# Editing a nanobody against a Planktotalea SPOR domain-containing protein

Target, a SPOR domain-containing protein from Planktotalea, or possibly one domain of it: QQRAVQPRKQVRVSTRTSAPRKPAAVVGKSYVQVGTFGVAANAQNTAARIQRMGLPVRIGKFTRGGKEMRIVLAGPFPSSAHVNGALRAVHNAGFRDAFARK

Starting binder, a 115-residue nanobody: EVQLVESGGGLVQTGDSLRLSCAASGSIPDVYLMAWFRQAPGKQRELVARVLSSGTISYADFAKVRFTISRDTAKQTVYLQMSSLRPEDTAVYYCAVLDSEGRYWGQGTQVTVSS

Folding the sequences together gives this model.
Amino acid sequence: QQRAVQPRKQVRVSTRTSAPRKPAAVVGKSYVQVGTFGVAANAQNTAARIQRMGLPVRIGKFTRGGKEMRIVLAGPFPSSAHVNGALRAVHNAGFRDAFARK
Amino acid sequence: EVQLVESGGGLVQTGDSLRLSCAASGSIPDVYLMAWFRQAPGKQRELVARVLSSGTISYADFAKVRFTISRDTAKQTVYLQMSSLRPEDTAVYYCAVLDSEGRYWGQGTQVTVSS
């Protein structure tokens, strides 16, 4: 008979030690790049979504083709392992093109 | 197998206090973030408060005055002290953890505040 206390989907055990994984593309990296935007409001809205996940977030500026762009970064994270976890969380939030960077 | 287990919810009256607890059932290496979220009927799940491994704390605006997040770093346990509860605080409260594998959730504890 199942115990009624905890029948939930979060029963899954972390498997970080189950099988060797290819080293993540996060080695030596401190940020997750969430997206780049030509429209500042879109960068602000994206940053707000990341902040509501509880993650630290920054908006940077850069120029591409003479146009000022915005970049949304989650981080910095204290280790590449934490970057990996954050990247997975950001992907699961719908930002599937996000990637780890310095 | 690791689970996040919330406790401390219940039915209380306006003005009451509650303390919620969230503990891992085993060791979670590389915890970066522990947080409380809540979801009221018909609403999206929303961040209440979070604490980073550095100790840095952040609150949602509605929680800044009445709620306090704290943690016991030795036990991988996070608490939410809720004061001056109002009917609009009625929700399922969820613990969340972010580690090197991603983010995952506890099963939630119901808080119901009657007038």
């Amino acid at each position: 008979q199942q115990r009624a206390v905890q029948p939930r989907k979060q029963v899954r055990v972390s498997t970080r030690t189950s099988a060797p994984r290819k080293p993540a593309a996060v080695v030596g990296k401190s940020y997750v790049q969430v997206g780049t935007f030509g429209v500042a409001a879109n960068a602000q809205n994206t940053a707000a979504r990341i902040q509501r996940m509880g993650l630290p977030v920054r908006i940077g500026k850069f120029t591409r083709g003479g146009k000022e762009m915005r970049i949304v970064l989650a981080g910095p994270f204290p280790s590449s392992a934490h970057v990996n976890g954050a990247l997975r969380a950001v992907h699961n939030a719908g930002f599937r093109d996000a990637f780890a960077r310095k | 197998e690791v689970q996040l287990v919330e406790s401390g919810g219940g039915l209380v009256q306006t003005g009451d206090s509650l303390r919620l607890s969230c503990a891992a059932s085993g060791s979670i290496p590389d915890v970066y973030l522990m947080a409380w979220f809540r979801q009221a009927p018909g609403k999206q799940r929303e961040l209440v408060a979070r604490v980073l491994s550095s100790g840095t704390i952040s609150y949602a605006d509605f929680a800044k005055v009445r709620f306090t997040i704290s943690r016991d770093t030795a036990k991988q346990t996070v608490y939410l002290q809720m004061s001056s509860l109002r009917p609009e605080d009625t929700a399922v409260y969820y613990c969340a953890v972010l580690d090197s594998e991603g983010r995952y959730w506890g099963q939630g504890t119901q808080v119901t505040v009657s007038s």

The site on the target includes the helical residues Q51, R52, M53, A81, H82, N84, G85, R88 and A89, and the loop residues G54 to P56 and P76 to P78. Numbering runs sequentially along each chain, without an antibody scheme. The nanobody meets this surface mainly through its three variable loops, CDR1, CDR2 and CDR3.

All structures and outcomes here are computed predictions, untested by experiment. Each step edits the best design so far, called the reference, and its edits carry forward only if they improve on it.

## Step 1: R to Q at position 50, G to T at position 102

Carrying these edits, the binder forms a far weaker predicted interaction than the reference does. Binder R50, in CDR2, rests against target G54 and hydrogen bonds to its backbone, while binder G102, in CDR3, grazes target G85. The variant has no reliable pose, so its contacts are unknown. Glutamine may be too short to keep the bond, or threonine may crowd the helix.

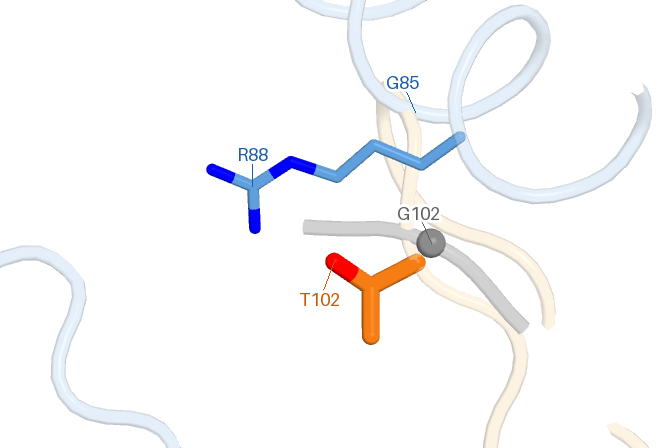
G to T at position 102, overlaid on the reference pose, with the old residue gray, the new side chain orange and target G85 and R88 blue. Each close-up shows one of several predicted models, with close polar atoms joined by dashes; the discussion ignores those that don't recur across predictions.

## Step 2: E to N at position 101

With asparagine here, the binder is predicted to bind worse than the reference. Binder E101 lies against target R16 and holds target R88 through a backbone hydrogen bond and a salt bridge. The new contacts are uncertain, but a neutral amide cannot form a salt bridge, which may explain the loss.

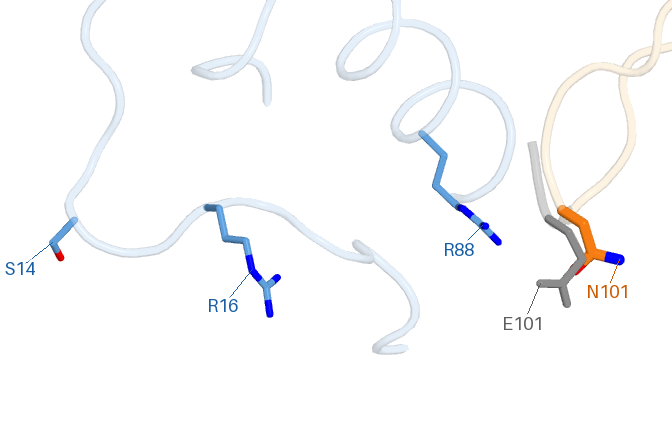
E to N at position 101, with target S14, R16 and R88.

## Step 3: S to L at position 100, E to P at position 101

These edits modify CDR3, and predicted affinity falls sharply. Binder S100 sits against target A81, and its backbone bonds to target N84 and G85. The variant cannot be placed with confidence. Leucine may be too bulky for so close an approach, while proline removes the neighbouring charge and restricts the backbone.

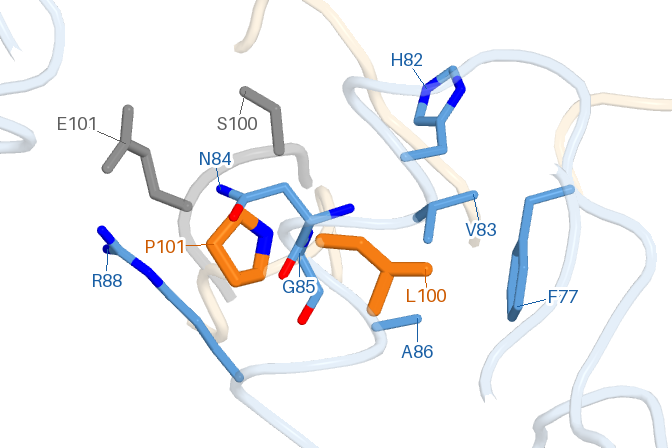
S to L at position 100 and E to P at position 101, overlaid on the reference pose near target N84, G85 and R88.

## Step 4: P to G at position 29, D to Y at position 30

With this CDR1 pair, modelled binding suffers badly. Binder P29 has no lasting contact, but the backbone of its neighbour D30 bonds to target H82. No dependable pose emerges. Either the flexibility of glycine or the bulk of tyrosine could disturb the loop.

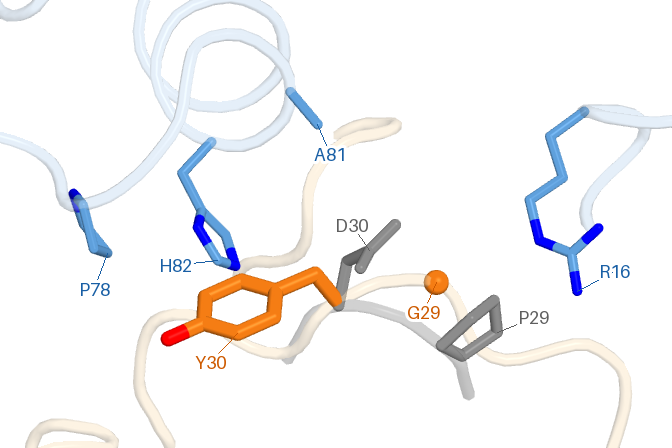
P to G at position 29 and D to Y at position 30, overlaid on the reference pose near target P78, A81 and H82.

## Step 5: I to L at position 28

Put simply, this edit is expected to make the binder stick less tightly. Binder I28 makes no persistent contact, and the variant's placement is uncertain, so contacts do not explain the result. Moving the side chain's branch point might alter how CDR1 folds.

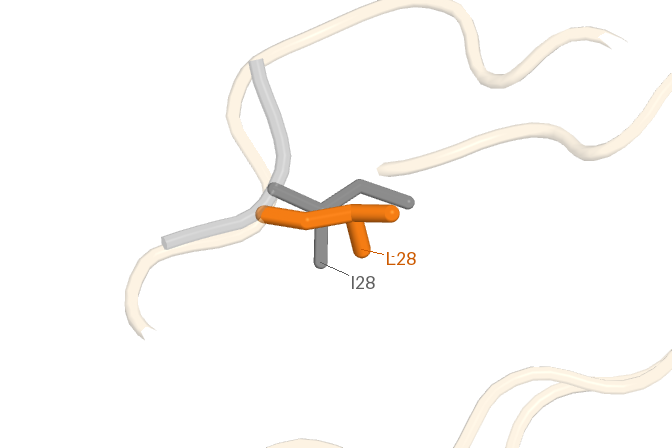
I to L at position 28, overlaid on the reference pose, with no target residue close enough to draw.

## Step 6: S to Y at position 53

If this edit is made, the binder is predicted to bind far worse. Binder S53, in CDR2, has no regular partner on the target, and the tyrosine variant yields no trustworthy pose. A small side chain becomes a large ring, but the contacts offer no reason for the penalty.

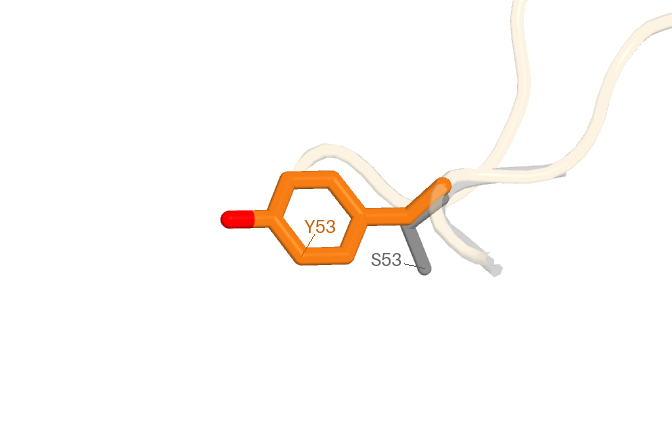
S to Y at position 53, overlaid on the reference pose, with no target residue in drawing range.

## Step 7: Y to P at position 32, S to D at position 100

Carrying both edits, the binder forms a much weaker computed interaction than the reference does. Binder Y32 nestles among target P56, F77, P78 and H82, rings that suit an aromatic partner. The new arrangement is unresolved. Proline probably cannot cover that patch, and aspartate may put an unpaired charge against the helix.

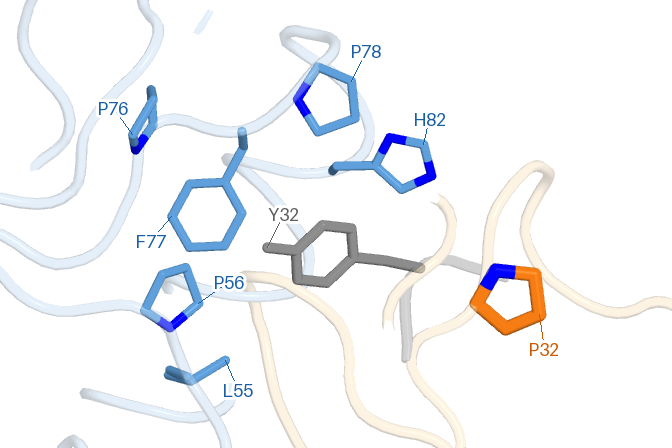
Y to P at position 32, overlaid on the reference pose near target P56, F77, P78 and H82.

## Step 8: D to Y at position 30, Y to L at position 32

With these edits, the binder is expected to bind far worse than the reference. Both original residues touch target H82, and neither replacement can be located reliably. Leucine is hydrophobic but lacks tyrosine's flat face, though the added ring at position 30 could equally be responsible.

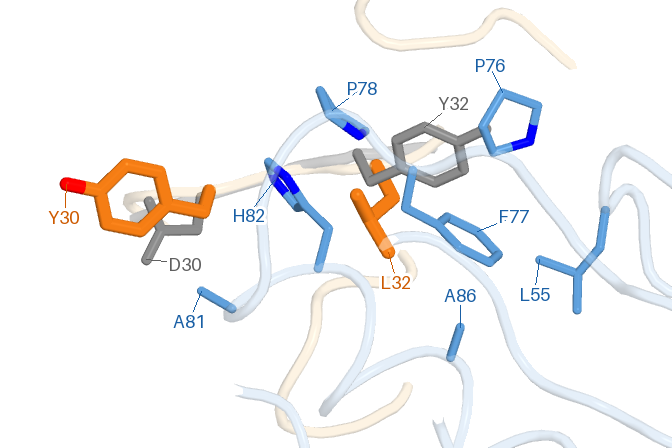
D to Y at position 30 and Y to L at position 32, overlaid on the reference pose near target F77, P78 and H82.

## Step 9: S to F at position 100

This single edit modifies the binder, and its predicted affinity drops steeply. Serine lets the binder's backbone reach target N84 and G85, whereas phenylalanine gives no clear pose. Together with the leucine and aspartate variants, which carry other edits too, this suggests a need for a small, neutral residue.

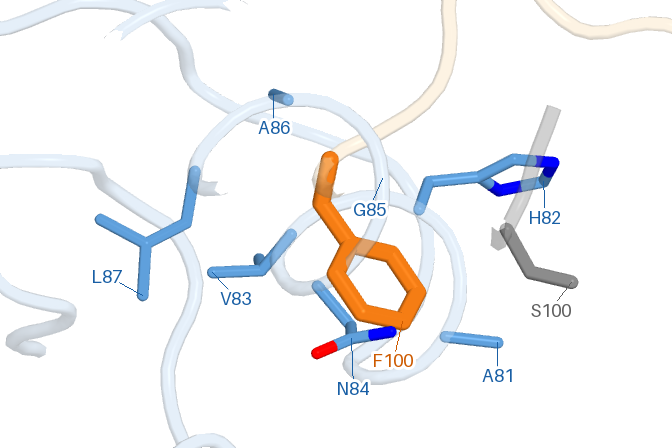
S to F at position 100, overlaid on the reference pose near target A81, N84 and G85.

## Step 10: L to K at position 52, R to W at position 103

As for this pair, computed binding suffers greatly. Binder L52 brushes target G54, while binder R103 lies on target M53 and bonds to its backbone. Without a credible pose for the variant, the cost could come from lysine's new charge, the replacement of arginine, or both.

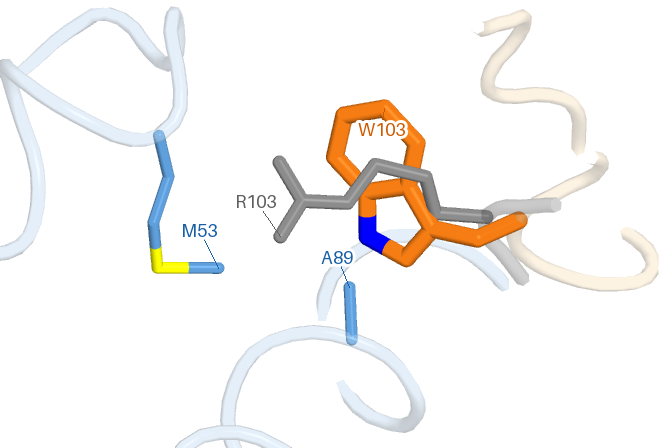
R to W at position 103, overlaid on the reference pose near target M53 and A89.

## Step 11: S to Y at position 53, R to W at position 103

In short, these edits are predicted to make the binder stick far more tightly. Binder Y53 rests on target P78, a favourable kind of ring pairing that serine cannot offer. Binder W103 gives up arginine's hydrogen bond and only skims target M53 and A89.

The binder also shifts. Its Y32 gains a hydrogen bond to the backbone of target P76, its L47 meets target R52, and its L52 meets target P56. Binder L33 loosens from target G54, and binder S100 loses its bond to target N84.

Both edits appear in earlier losing variants, so the gain seems to depend on the combination and the pose it permits. Both carry forward in the new reference.

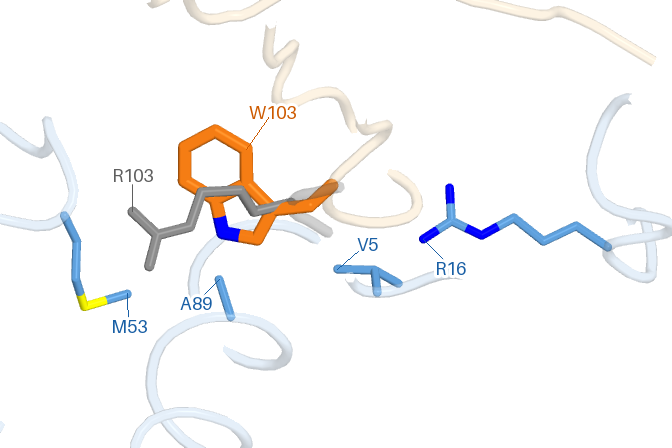
R to W at position 103, with target V5, R16, M53 and A89.

## Step 12: Y to W at position 104

If this edit is made, the binder is expected to bind about equally well. The pose moves, but neither ring engages the target consistently, so the extra surface apparently adds little. The reference keeps Y104.

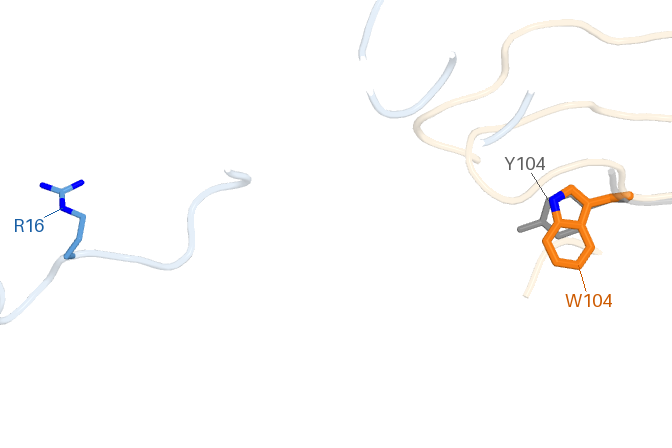
Y to W at position 104, with target R16.

## Step 13: P to S at position 29

Carrying serine here, the binder forms a stronger predicted interaction than the reference does. Neither residue holds a contact, but the pose adjusts and binder W103 settles against target A89. The benefit is probably indirect, perhaps from a change in the shape of CDR1. Flexibility may not be the whole explanation, since the glycine variant in step 4 fares badly, albeit with another edit. S29 joins the reference.

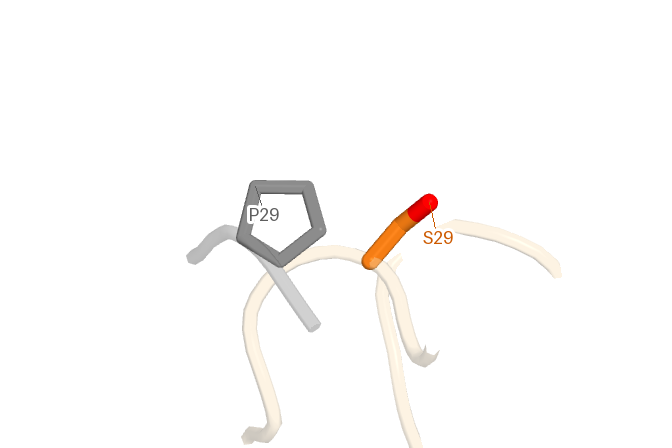
P to S at position 29, with no target residue near enough to show.

## Step 14: L to M at position 33

With methionine, the binder is modelled to bind worse than the reference. Binder L33 only grazes target G54 and L55, while M33 presses on that glycine. The pose changes: binder D30 trades its packing against target H82 for A81, and binder Y53 reaches target H82. However, binder Y32 loses its bond to target P76, and binder L47 leaves target R52. Those losses seem to outweigh the closer local fit.

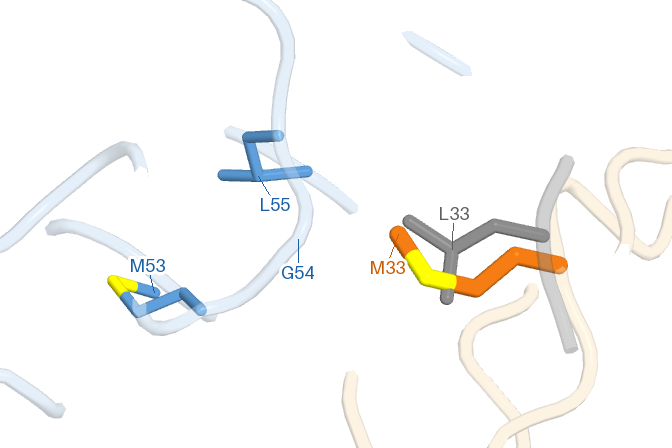
L to M at position 33, with target M53, G54 and L55.

## Step 15: V to L at position 31, L to N at position 98

These edits modify CDR1 and CDR3, and computed affinity falls a long way. Binder V31 lightly touches target H82, and binder L98 skirts target L55, G85 and A89. The variant's contacts cannot be assigned. Polar asparagine may suit that nonpolar patch poorly, or the larger leucine may displace CDR1.

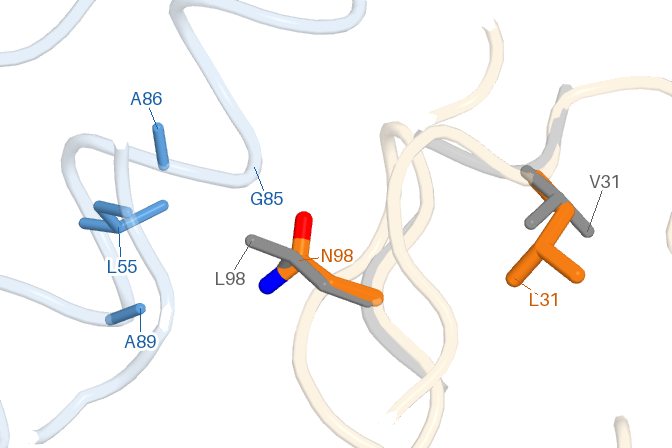
V to L at position 31 and L to N at position 98, overlaid on the reference pose near target L55, G85, A86 and A89.

## Step 16: E to N at position 101

With this edit, predicted binding is essentially unaffected. Despite a shift in pose, binder N101 keeps the backbone bond that E101 makes to target R88. Unlike the reference in step 2, this one has no salt bridge there to lose, which may be why the same edit is now tolerated. E101 stays.

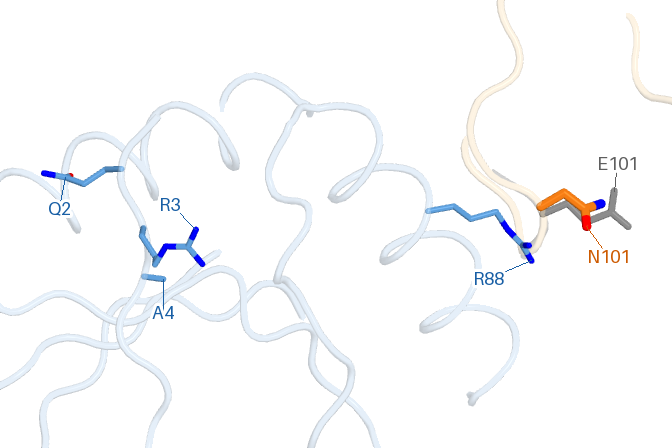
E to N at position 101, with target Q2, R3, A4 and R88.

## Step 17: I to L at position 28

Put simply, leucine is again predicted to make the binder stick less tightly. Neither side chain has a stable target contact, yet the binder moves. Its D30 gains target A81, but its Y32 loses the bond to target P76, its L47 leaves target G54, and its L52 leaves target P56. Isoleucine may support a loop shape on which these contacts depend.

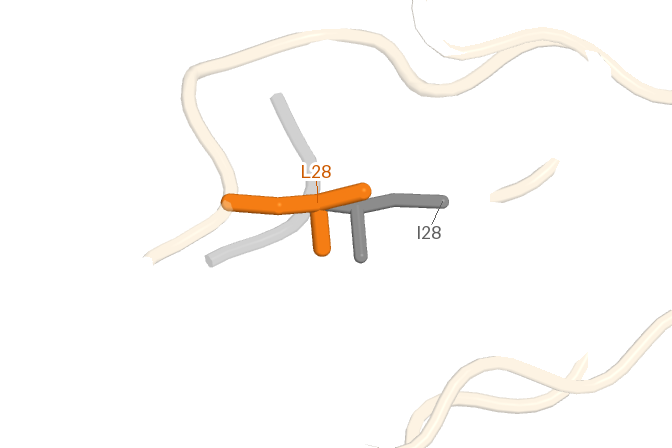
I to L at position 28, with no target residue close enough to appear.

## Step 18: Y to W at position 32, Y to A at position 53

If both edits are made, the binder is expected to bind far worse. Binder Y32 covers target L55, P56, F77, P78 and H82, and binder Y53 also leans on target P78. No convincing pose results. Tryptophan lacks the hydroxyl that probably bonds to target P76, and alanine has no ring, so either could contribute.

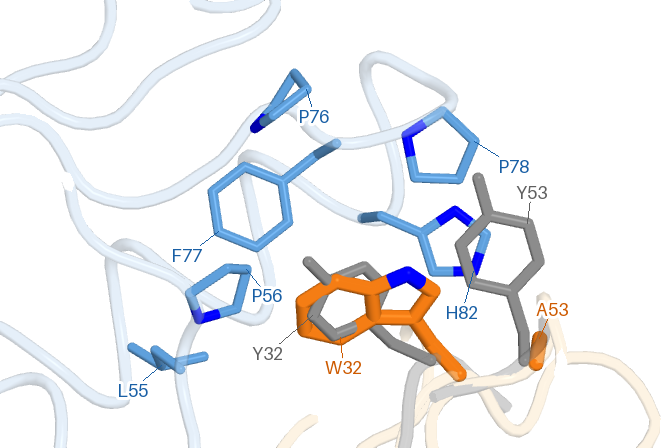
Y to W at position 32 and Y to A at position 53, overlaid on the reference pose near target P56, P76, F77, P78 and H82.

## The resulting design

The best design overall is the reference from step 13, predicted to bind far better than the start and with a confidently modelled interface. It carries P to S at position 29, S to Y at position 53 and R to W at position 103.

Final sequence: EVQLVESGGGLVQTGDSLRLSCAASGSISDVYLMAWFRQAPGKQRELVARVLYSGTISYADFAKVRFTISRDTAKQTVYLQMSSLRPEDTAVYYCAVLDSEGWYWGQGTQVTVSS

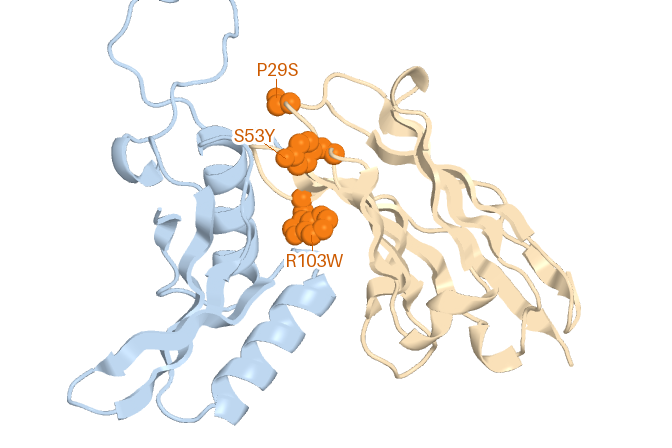
The whole final complex, with the target pale blue, the binder pale orange and the side chains that differ from the start as orange spheres.

## What this target wants from a binder

The predictions favor aromatic and nonpolar side chains over the target's proline-containing loops. Binder Y32 is central, covering the patch around target P56 and F77 while bonding to the backbone of target P76. Binder L52 adds packing at target P56, and binder L47 and R50 hold target G54, although none of these positions is edited alone. Binder Y53 on target P78 and binder W103 on target A89 are favored as a pair.

Along the target helix bearing H82, G85 and R88, the modelled hydrogen bonds come from the binder's backbone at positions 30, 100 and 101. Small, neutral serine is preferred at 100, while 101 accepts glutamate or asparagine in the final design. Away from direct contact, the predictions favor isoleucine at binder position 28 and serine at 29.

They argue against bulk at binder position 100 and methionine at 33 and, less certainly because the edits are paired, against replacing the binder's Y32, R50 or L98. An edit is best judged across the whole interface, since its predicted value can change with the pose and with the other residues present.